User: What surface does this nanobody cover on its target, an HSF-type DNA-binding domain-containing protein from Thlaspi arvense?

Target sequence: MVQSFQSGLNSFFVRLYQIVDDPSSDSIVSWSQTNDSFVLWDLGAFRTRILPKSTEFGRNISEFVSELRYQRFKQFGRFEFGRRDFVKSKLLKKKVEMFDAKRQAKKAKAKAKKARKQVENLFQNLQI

Starting nanobody: EVQLVESGGGLVQAGGSLRLSCVASGITLSDYPTAWYRQPPGNERDWVATILDSQTNYADSVKGRFTVSRDNAKNTLYLQMNSLEPEDTATYYCWDQQYDIWGQGTLVTVSS

The two are predicted to dock like this:
Amino acid sequence: MVQSFQSGLNSFFVRLYQIVDDPSSDSIVSWSQTNDSFVLWDLGAFRTRILPKSTEFGRNISEFVSELRYQRFKQFGRFEFGRRDFVKSKLLKKKVEMFDAKRQAKKAKAKAKKARKQVENLFQNLQI
Amino acid sequence: EVQLVESGGGLVQAGGSLRLSCVASGITLSDYPTAWYRQPPGNERDWVATILDSQTNYADSVKGRFTVSRDNAKNTLYLQMNSLEPEDTATYYCWDQQYDIWGQGTLVTVSS
Repeated sequence: MVQSFQSGLNSFFVRLYQIVDDPSSDSIVSWSQTNDSFVLWDLGAFRTRILPKSTEFGRNISEFVSELRYQRFKQFGRFEFGRRDFVKSKLLKKKVEMFDAKRQAKKAKAKAKKARKQVENLFQNLQI
Repeated sequence: EVQLVESGGGLVQAGGSLRLSCVASGITLSDYPTAWYRQPPGNERDWVATILDSQTNYADSVKGRFTVSRDNAKNTLYLQMNSLEPEDTATYYCWDQQYDIWGQGTLVTVSS
């Protein structure tokens, strides 16, 4: 837990990286030409297609921009944002993938534990 | 009163080139993203390219073959299409984010 957060990654950073680096969203949001910032190309589609699937970003564009500011992103234009350590790189991509894999494994464990507790409660109710 | 008008479509052989134009009236294209989309026959509208200031972005299928540009003095968006393939056959539309408006489209047919 602590070691992964000392690398500067968190759920917001990881989700943002995934969306910006995903070619399927390039019409909506992508890396800038210099690969050291990102551009919001289509605010409407970002609101309707990206935000509902990304709880880390908030519910609307205003909340997303506020979160970017809170996460210390700078604004370089009306639709362009960046942070020094948020860049297109193979190394960072691997770190993001590892962080996400660890998070998904942790979620799977929690789900299994919850399901087991529900079964245990059912058995106790049947004995009573 | 506000409209986008595409032109420059036509029939071209594979390997050929076309330049599409999109002239805006009633709006100014300079401050917001503007884009090209295309709709192949019987399919949904697909994104092609977007420009904002000097920043451009392209769909993978057209990278290196298509170039989007904008002439602010003429209030016109362009799409230079090179090395055309039959799969590029579609009606091409320009789109403006500020007003969320589309042009009427211009048909490009690429024959083999």

Advisor: It covers a patch of strands, loops and neighbouring helices. The target presents aromatic W41 and F79, acidic D26, D42 and E80, basic R78, and polar residues such as S27, S30 and Q33. All structures and outcomes here are computed, so experiments might show different effects on binding. Numbering runs sequentially along each chain, without an antibody scheme.

User: What does T50->N do to the binder?

Advisor: T50, in CDR2, rests against the target's W41. The variant underperforms badly in silico, so the starting design remains the template, meaning the best design so far. No reliable binding arrangement emerges. Asparagine lacks threonine's methyl group, but the contacts do not establish a cause.

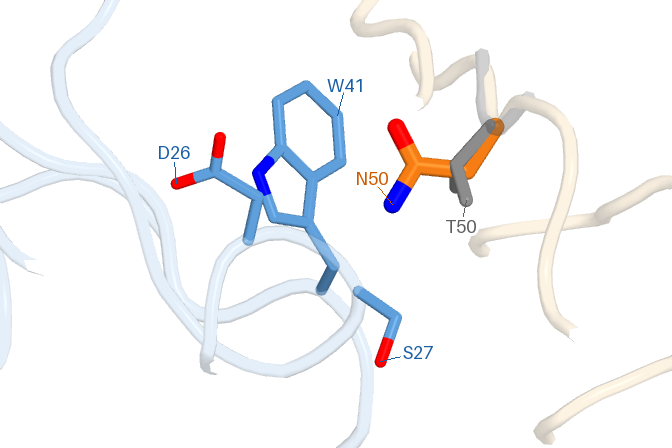
T50->N is laid onto the template's pose, with the old side chain gray, the new one orange, and target D26, S27 and W41 blue. Here and below, any dashes link polar atoms that lie close in one sampled model; the text counts only contacts that most of the models share.

User: And Q97->W, in CDR3?

Advisor: Q97 lies against the target's L43 and hydrogen-bonds to its backbone. Predicted affinity is far lower with tryptophan, and the nanobody cannot be placed with confidence. The rigid indole may be too large for a space that accommodates a flexible glutamine.

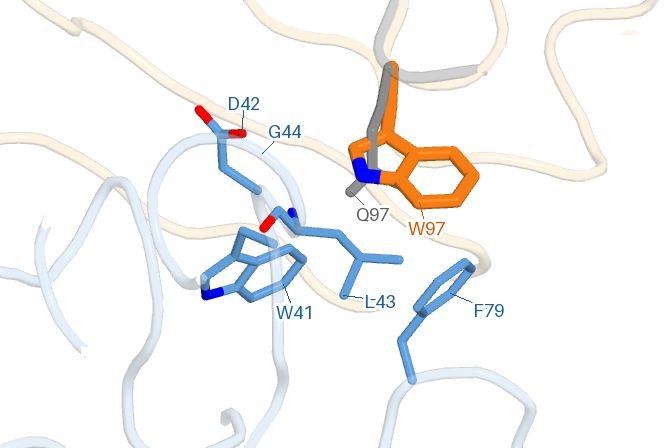
Q97->W is overlaid on the template's pose beside target W41, D42, L43, G44 and F79.

User: How does Y58->R fare?

Advisor: Y58 belongs to CDR2 but makes no lasting contact with the target. Predicted affinity is about the same, and the template stays. Arginine finds no steady partner either, which probably explains the tolerance. The binder's Q97 loses its hydrogen bond to the target's L43 backbone at no evident cost.

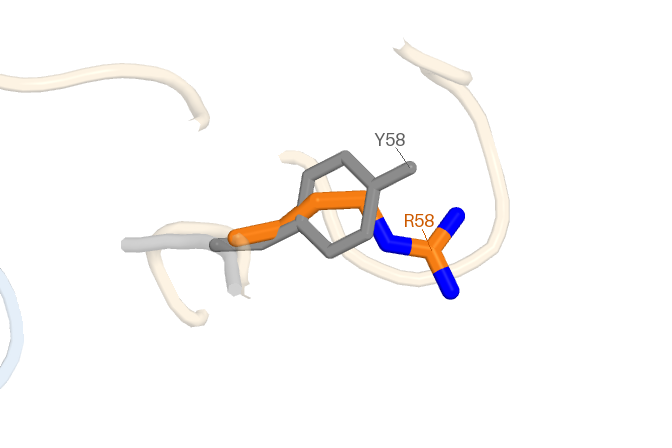
Y58->R is shown with no target residue near enough to draw.

User: What about P33->Y?

Advisor: This CDR1 proline sits against the target's W41 and F79. With tyrosine, the modelled interface deteriorates severely, leaving no dependable pose. Proline's compact ring probably fits against the aromatic pair while restraining the loop, and tyrosine could upset both roles.

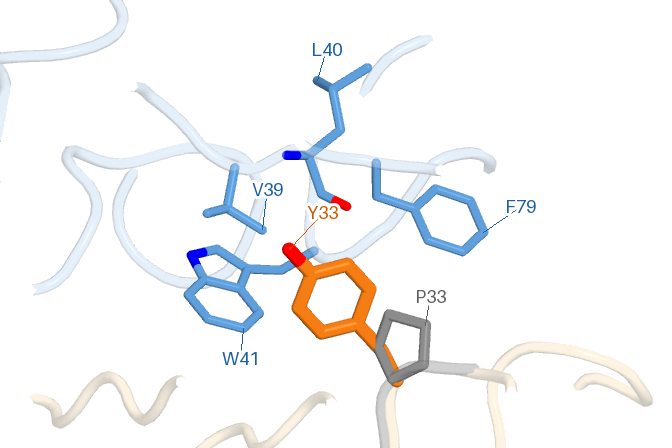
P33->Y is laid onto the template's pose near target V39, L40, W41 and F79.

User: What happens with Q97->R?

Advisor: This replaces the glutamine that touches the target's L43 and bonds to its backbone. The variant underperforms in silico by a wide margin, and its placement is uncertain. Arginine might seem suited to the target's nearby D42, but the results for both arginine and tryptophan suggest limited room for larger side chains.

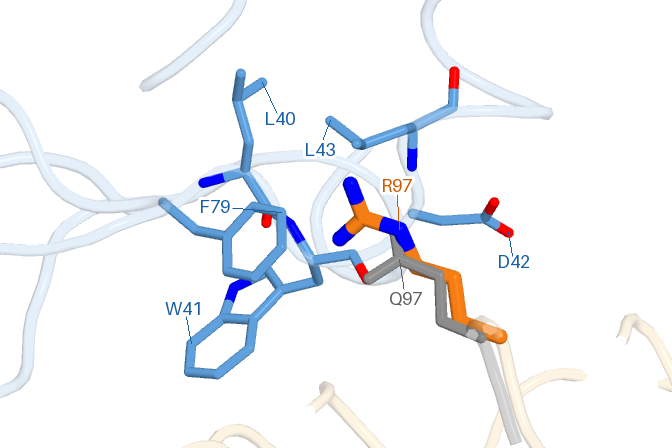
Q97->R is superimposed on the template's pose with target L40, W41, D42, L43 and F79.

User: And N57->Y?

Advisor: N57, in CDR2, hydrogen-bonds to the target's S30 and D26 backbone while leaning on W41. Predicted affinity is much lower for the variant, which has no convincing docked arrangement. A short amide can both donate and accept hydrogen bonds at close range, a geometry that tyrosine probably cannot reproduce.

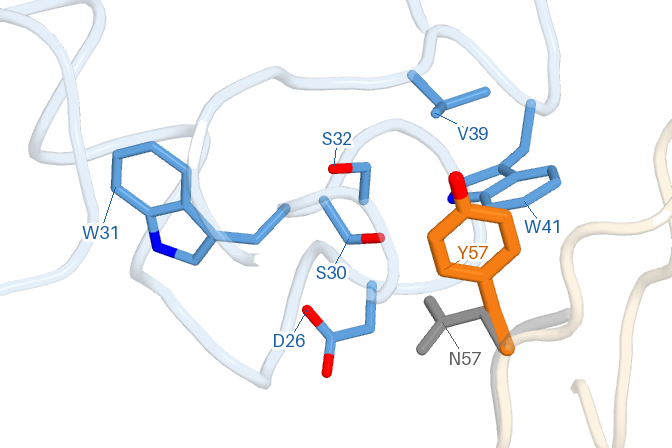
N57->Y is overlaid on the template's pose among target D26, S30, W31, S32, V39 and W41.

User: What does I51->V do?

Advisor: I51, also in CDR2, only grazes the target's W41. The variant underperforms in silico. Valine grazes W41 too, so the contacts do not explain the loss. Removing a carbon might loosen the nanobody's own packing beneath the loop.

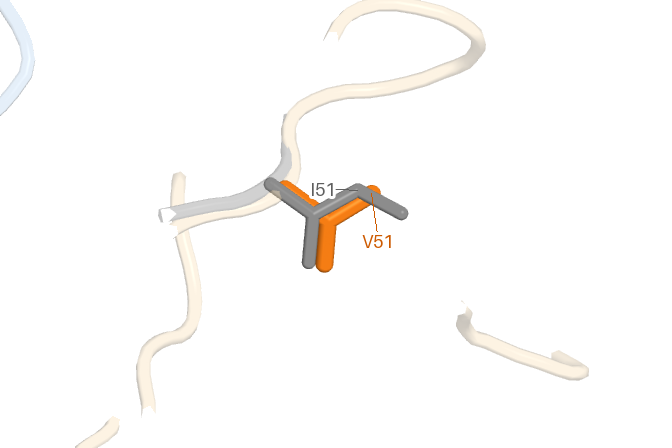
I51->V appears with no target residue close enough to include.

User: How about Y32->N?

Advisor: In CDR1, Y32 hydrogen-bonds to the target's R78 and lies against R78 and F79. Predicted affinity is essentially unchanged, so tyrosine stays. Asparagine only brushes those residues, and the bond from binder Q97 to the target's L43 backbone disappears. The tyrosine's contacts seem to contribute less than their appearance suggests.

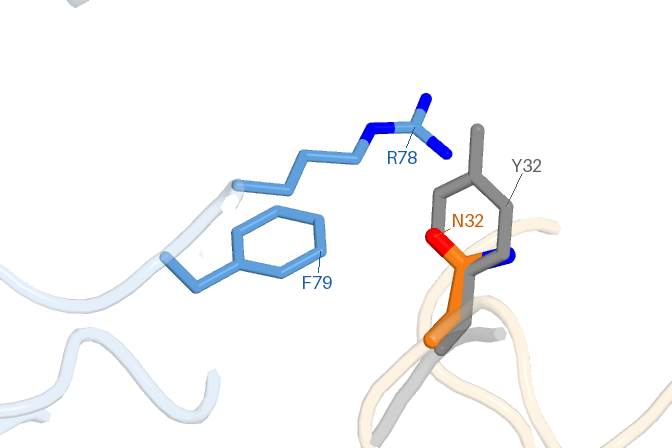
Y32->N is shown beside target R78 and F79.

User: And next door, D31->G?

Advisor: D31 makes only glancing contact with the target's R78 and F79. This variant outperforms the starting design in silico and becomes the template. Glycine just brushes F79, and binder Q97 loses its bond to the target's L43 backbone, so direct contacts do not explain the gain. Glycine may let CDR1 adopt a backbone shape that is strained for other residues.

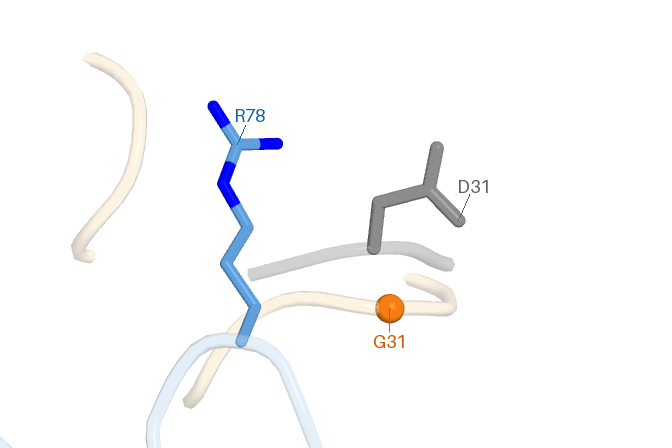
D31->G is shown near target R78.

User: What follows from G31->A?

Advisor: The template's new glycine scarcely reaches the target's F79. With alanine, predicted affinity is far lower, so glycine is kept. Alanine makes the same faint contact, while the binder's framework D60 comes close to the target's like-charged D26. That repulsion may contribute, although the starting design has it too. So large a cost for a methyl group fits a preference for glycine's backbone freedom.

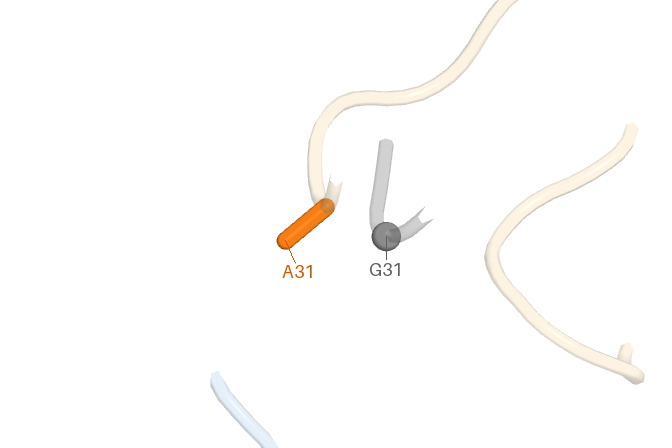
G31->A is pictured with no target residue within drawing range.

User: What about L52->V?

Advisor: L52, in CDR2, nestles against the target's W41 and F79. The modelled interface deteriorates, and leucine stays. Valine keeps both partners and adds target V39. Binder D53 gains a bond to the target's R78 backbone, and binder Q55 settles against target V39 and E80. However, the hydrogen bonds from binder Y32 to R78 and from Q55 to E80 vanish. The shorter side chain may shift the loops into a poorer fit despite the added contacts.

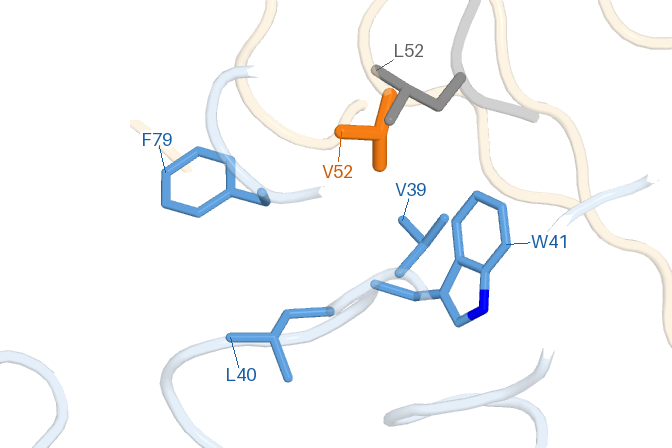
L52->V is shown with target V39, L40, W41 and F79.

User: How does Q55->D turn out?

Advisor: In the template, this CDR2 glutamine hydrogen-bonds to the target's E80 and Q33 backbone. The variant underperforms heavily in silico and has no trustworthy pose. Aspartate gives up the amide's hydrogen-bond donor and brings a negative charge near E80, so repulsion is a likely cause.

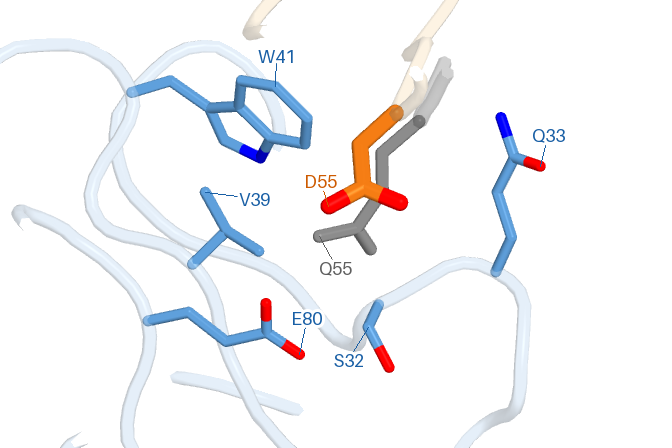
Q55->D is shown among target S32, Q33, V39, W41 and E80.

User: And T56->W?

Advisor: T56, in CDR2, forms a hydrogen bond with the target's Q33. Predicted affinity is higher with tryptophan, and the template now carries D31->G/T56->W. W56 keeps a hydrogen bond to Q33, adds one through its own backbone, and lies against that glutamine. Binder Q55 gains contact with target V39 but loses its bond to E80, and binder N57 loses its bond to the target's D26 backbone. The broad indole surface against Q33 plausibly helps outweigh those losses.

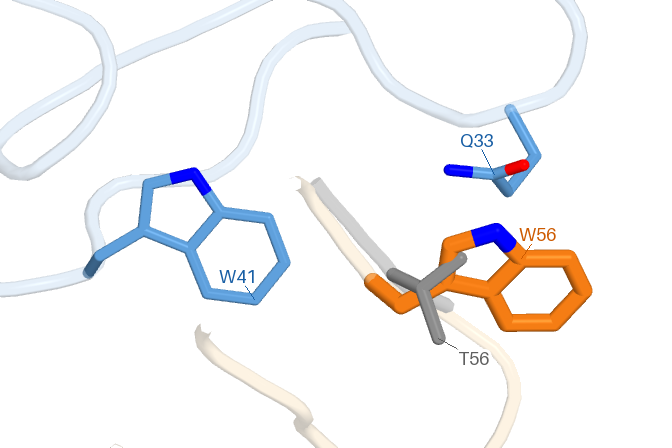
T56->W is shown beside target Q33 and W41.

User: What does W95->I do?

Advisor: W95, in CDR3, presses against the target's D42. The modelled interface deteriorates sharply, so tryptophan is retained. Isoleucine has no persistent contact with the target, although binder Q97 now touches D42. The smaller, branched side chain probably cannot span the gap that the indole fills.

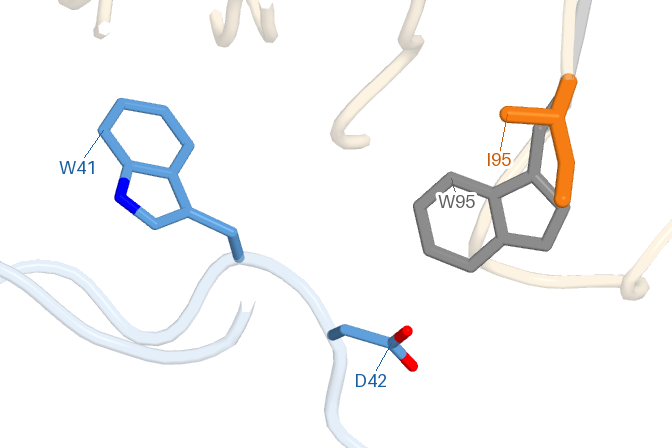
W95->I is shown with target W41 and D42.

User: What does T50->N do on the current template?

Advisor: T50 still rests on the target's W41. Here the modelled interface improves, and the template becomes D31->G/T50->N/T56->W. N50 keeps the W41 contact and hydrogen-bonds to the backbone of target D26 and S27. Binder N57 regains its bond to the D26 backbone, while binder W56 loses the bond from its own backbone to target Q33.

The added bonds probably account for the gain. Yet the same edit is strongly disfavored in the starting design, so its value depends on context. D31->G, T56->W or both may settle the nanobody where asparagine can reach these partners, but no variant separates their roles.

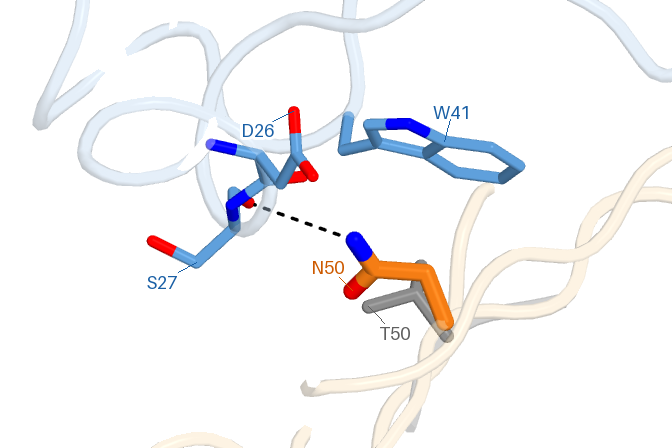
T50->N is shown next to target D26, S27 and W41.

User: How about Q55->N?

Advisor: Q55 now touches the target's S32, Q33, V39 and W41 and bonds to the Q33 backbone. The variant performs about level with the template in silico and is not carried forward. Asparagine keeps that bond and the packing against S32, V39 and W41, and adds a hydrogen bond to target E80. Binder W56 also recovers its backbone bond to Q33. Since asparagine is about the size of aspartate, charge seems the likelier problem with Q55->D, though the templates differ.

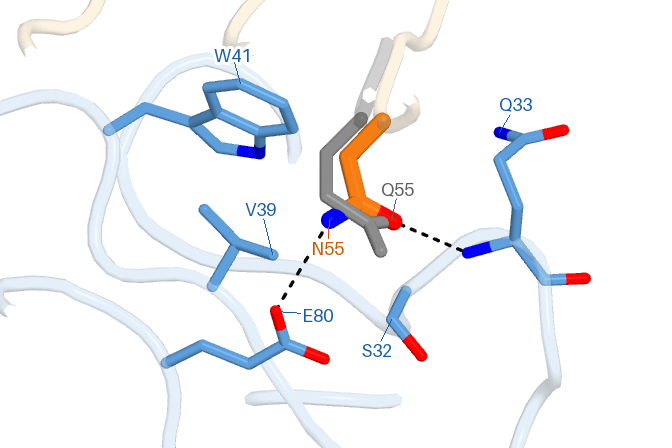
Q55->N is shown among target S32, Q33, V39, W41 and E80.

User: And G31->E?

Advisor: G31 lightly brushes the target's R78 and F79 in this template. Predicted affinity is far lower with glutamate, and the edit is dropped. No reliable pose emerges to support a salt bridge with R78. Aspartate, alanine and glutamate all trail glycine here, which suggests that loop shape matters more than charge pairing.

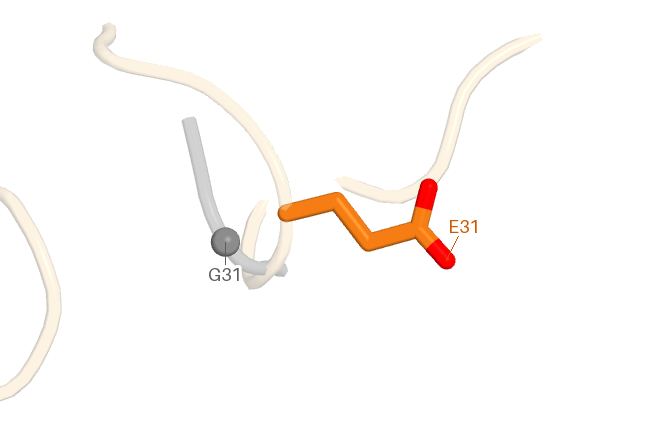
G31->E is laid onto the template's pose, with no target residue near enough to draw.

User: Which design is best overall?

Advisor: The nanobody carrying D31->G/T50->N/T56->W far outperforms the starting design in silico, and its interface is predicted with confidence.

Its sequence: EVQLVESGGGLVQAGGSLRLSCVASGITLSGYPTAWYRQPPGNERDWVANILDSQWNYADSVKGRFTVSRDNAKNTLYLQMNSLEPEDTATYYCWDQQYDIWGQGTLVTVSS

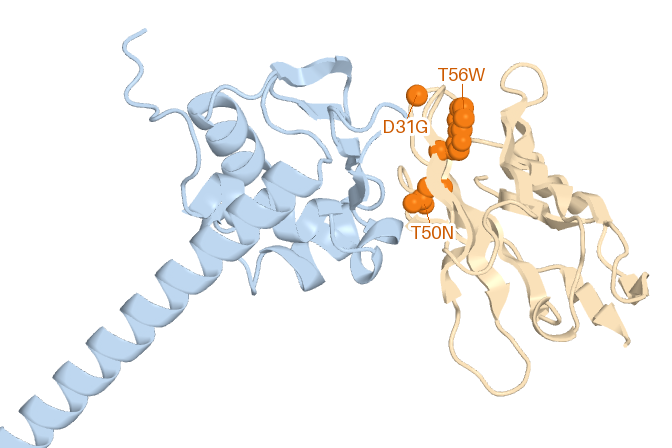
The whole final complex shows the target in pale blue, the binder in pale orange, and side chains that differ from the start as orange spheres.

User: What does this target want from a binder?

Advisor: The predictions favor closely fitted nonpolar side chains against the target's W41 and F79, supplied by binder P33 and L52. Beside them, they favor neutral amides: binder N57 bonding to target S30 and the D26 backbone, Q55 or N55 bonding to the Q33 backbone, and, with G31 and W56 present in the binder, N50 bonding to the D26 and S27 backbone.

Large aromatics suit binder position 56, against target Q33, and position 95, against D42. The binder's framework W47 covers target D26 and S27, though no variant tests it. Glycine is preferred at binder position 31, and glutamine at 97 beside target L43, while Y32->N and Y58->R are tolerated.

In the binder, the predictions argue against extra bulk at 33, 57 and 97, smaller side chains at 51, 52 and 95, a side chain at 31, and a negative charge at 55, near the target's E80.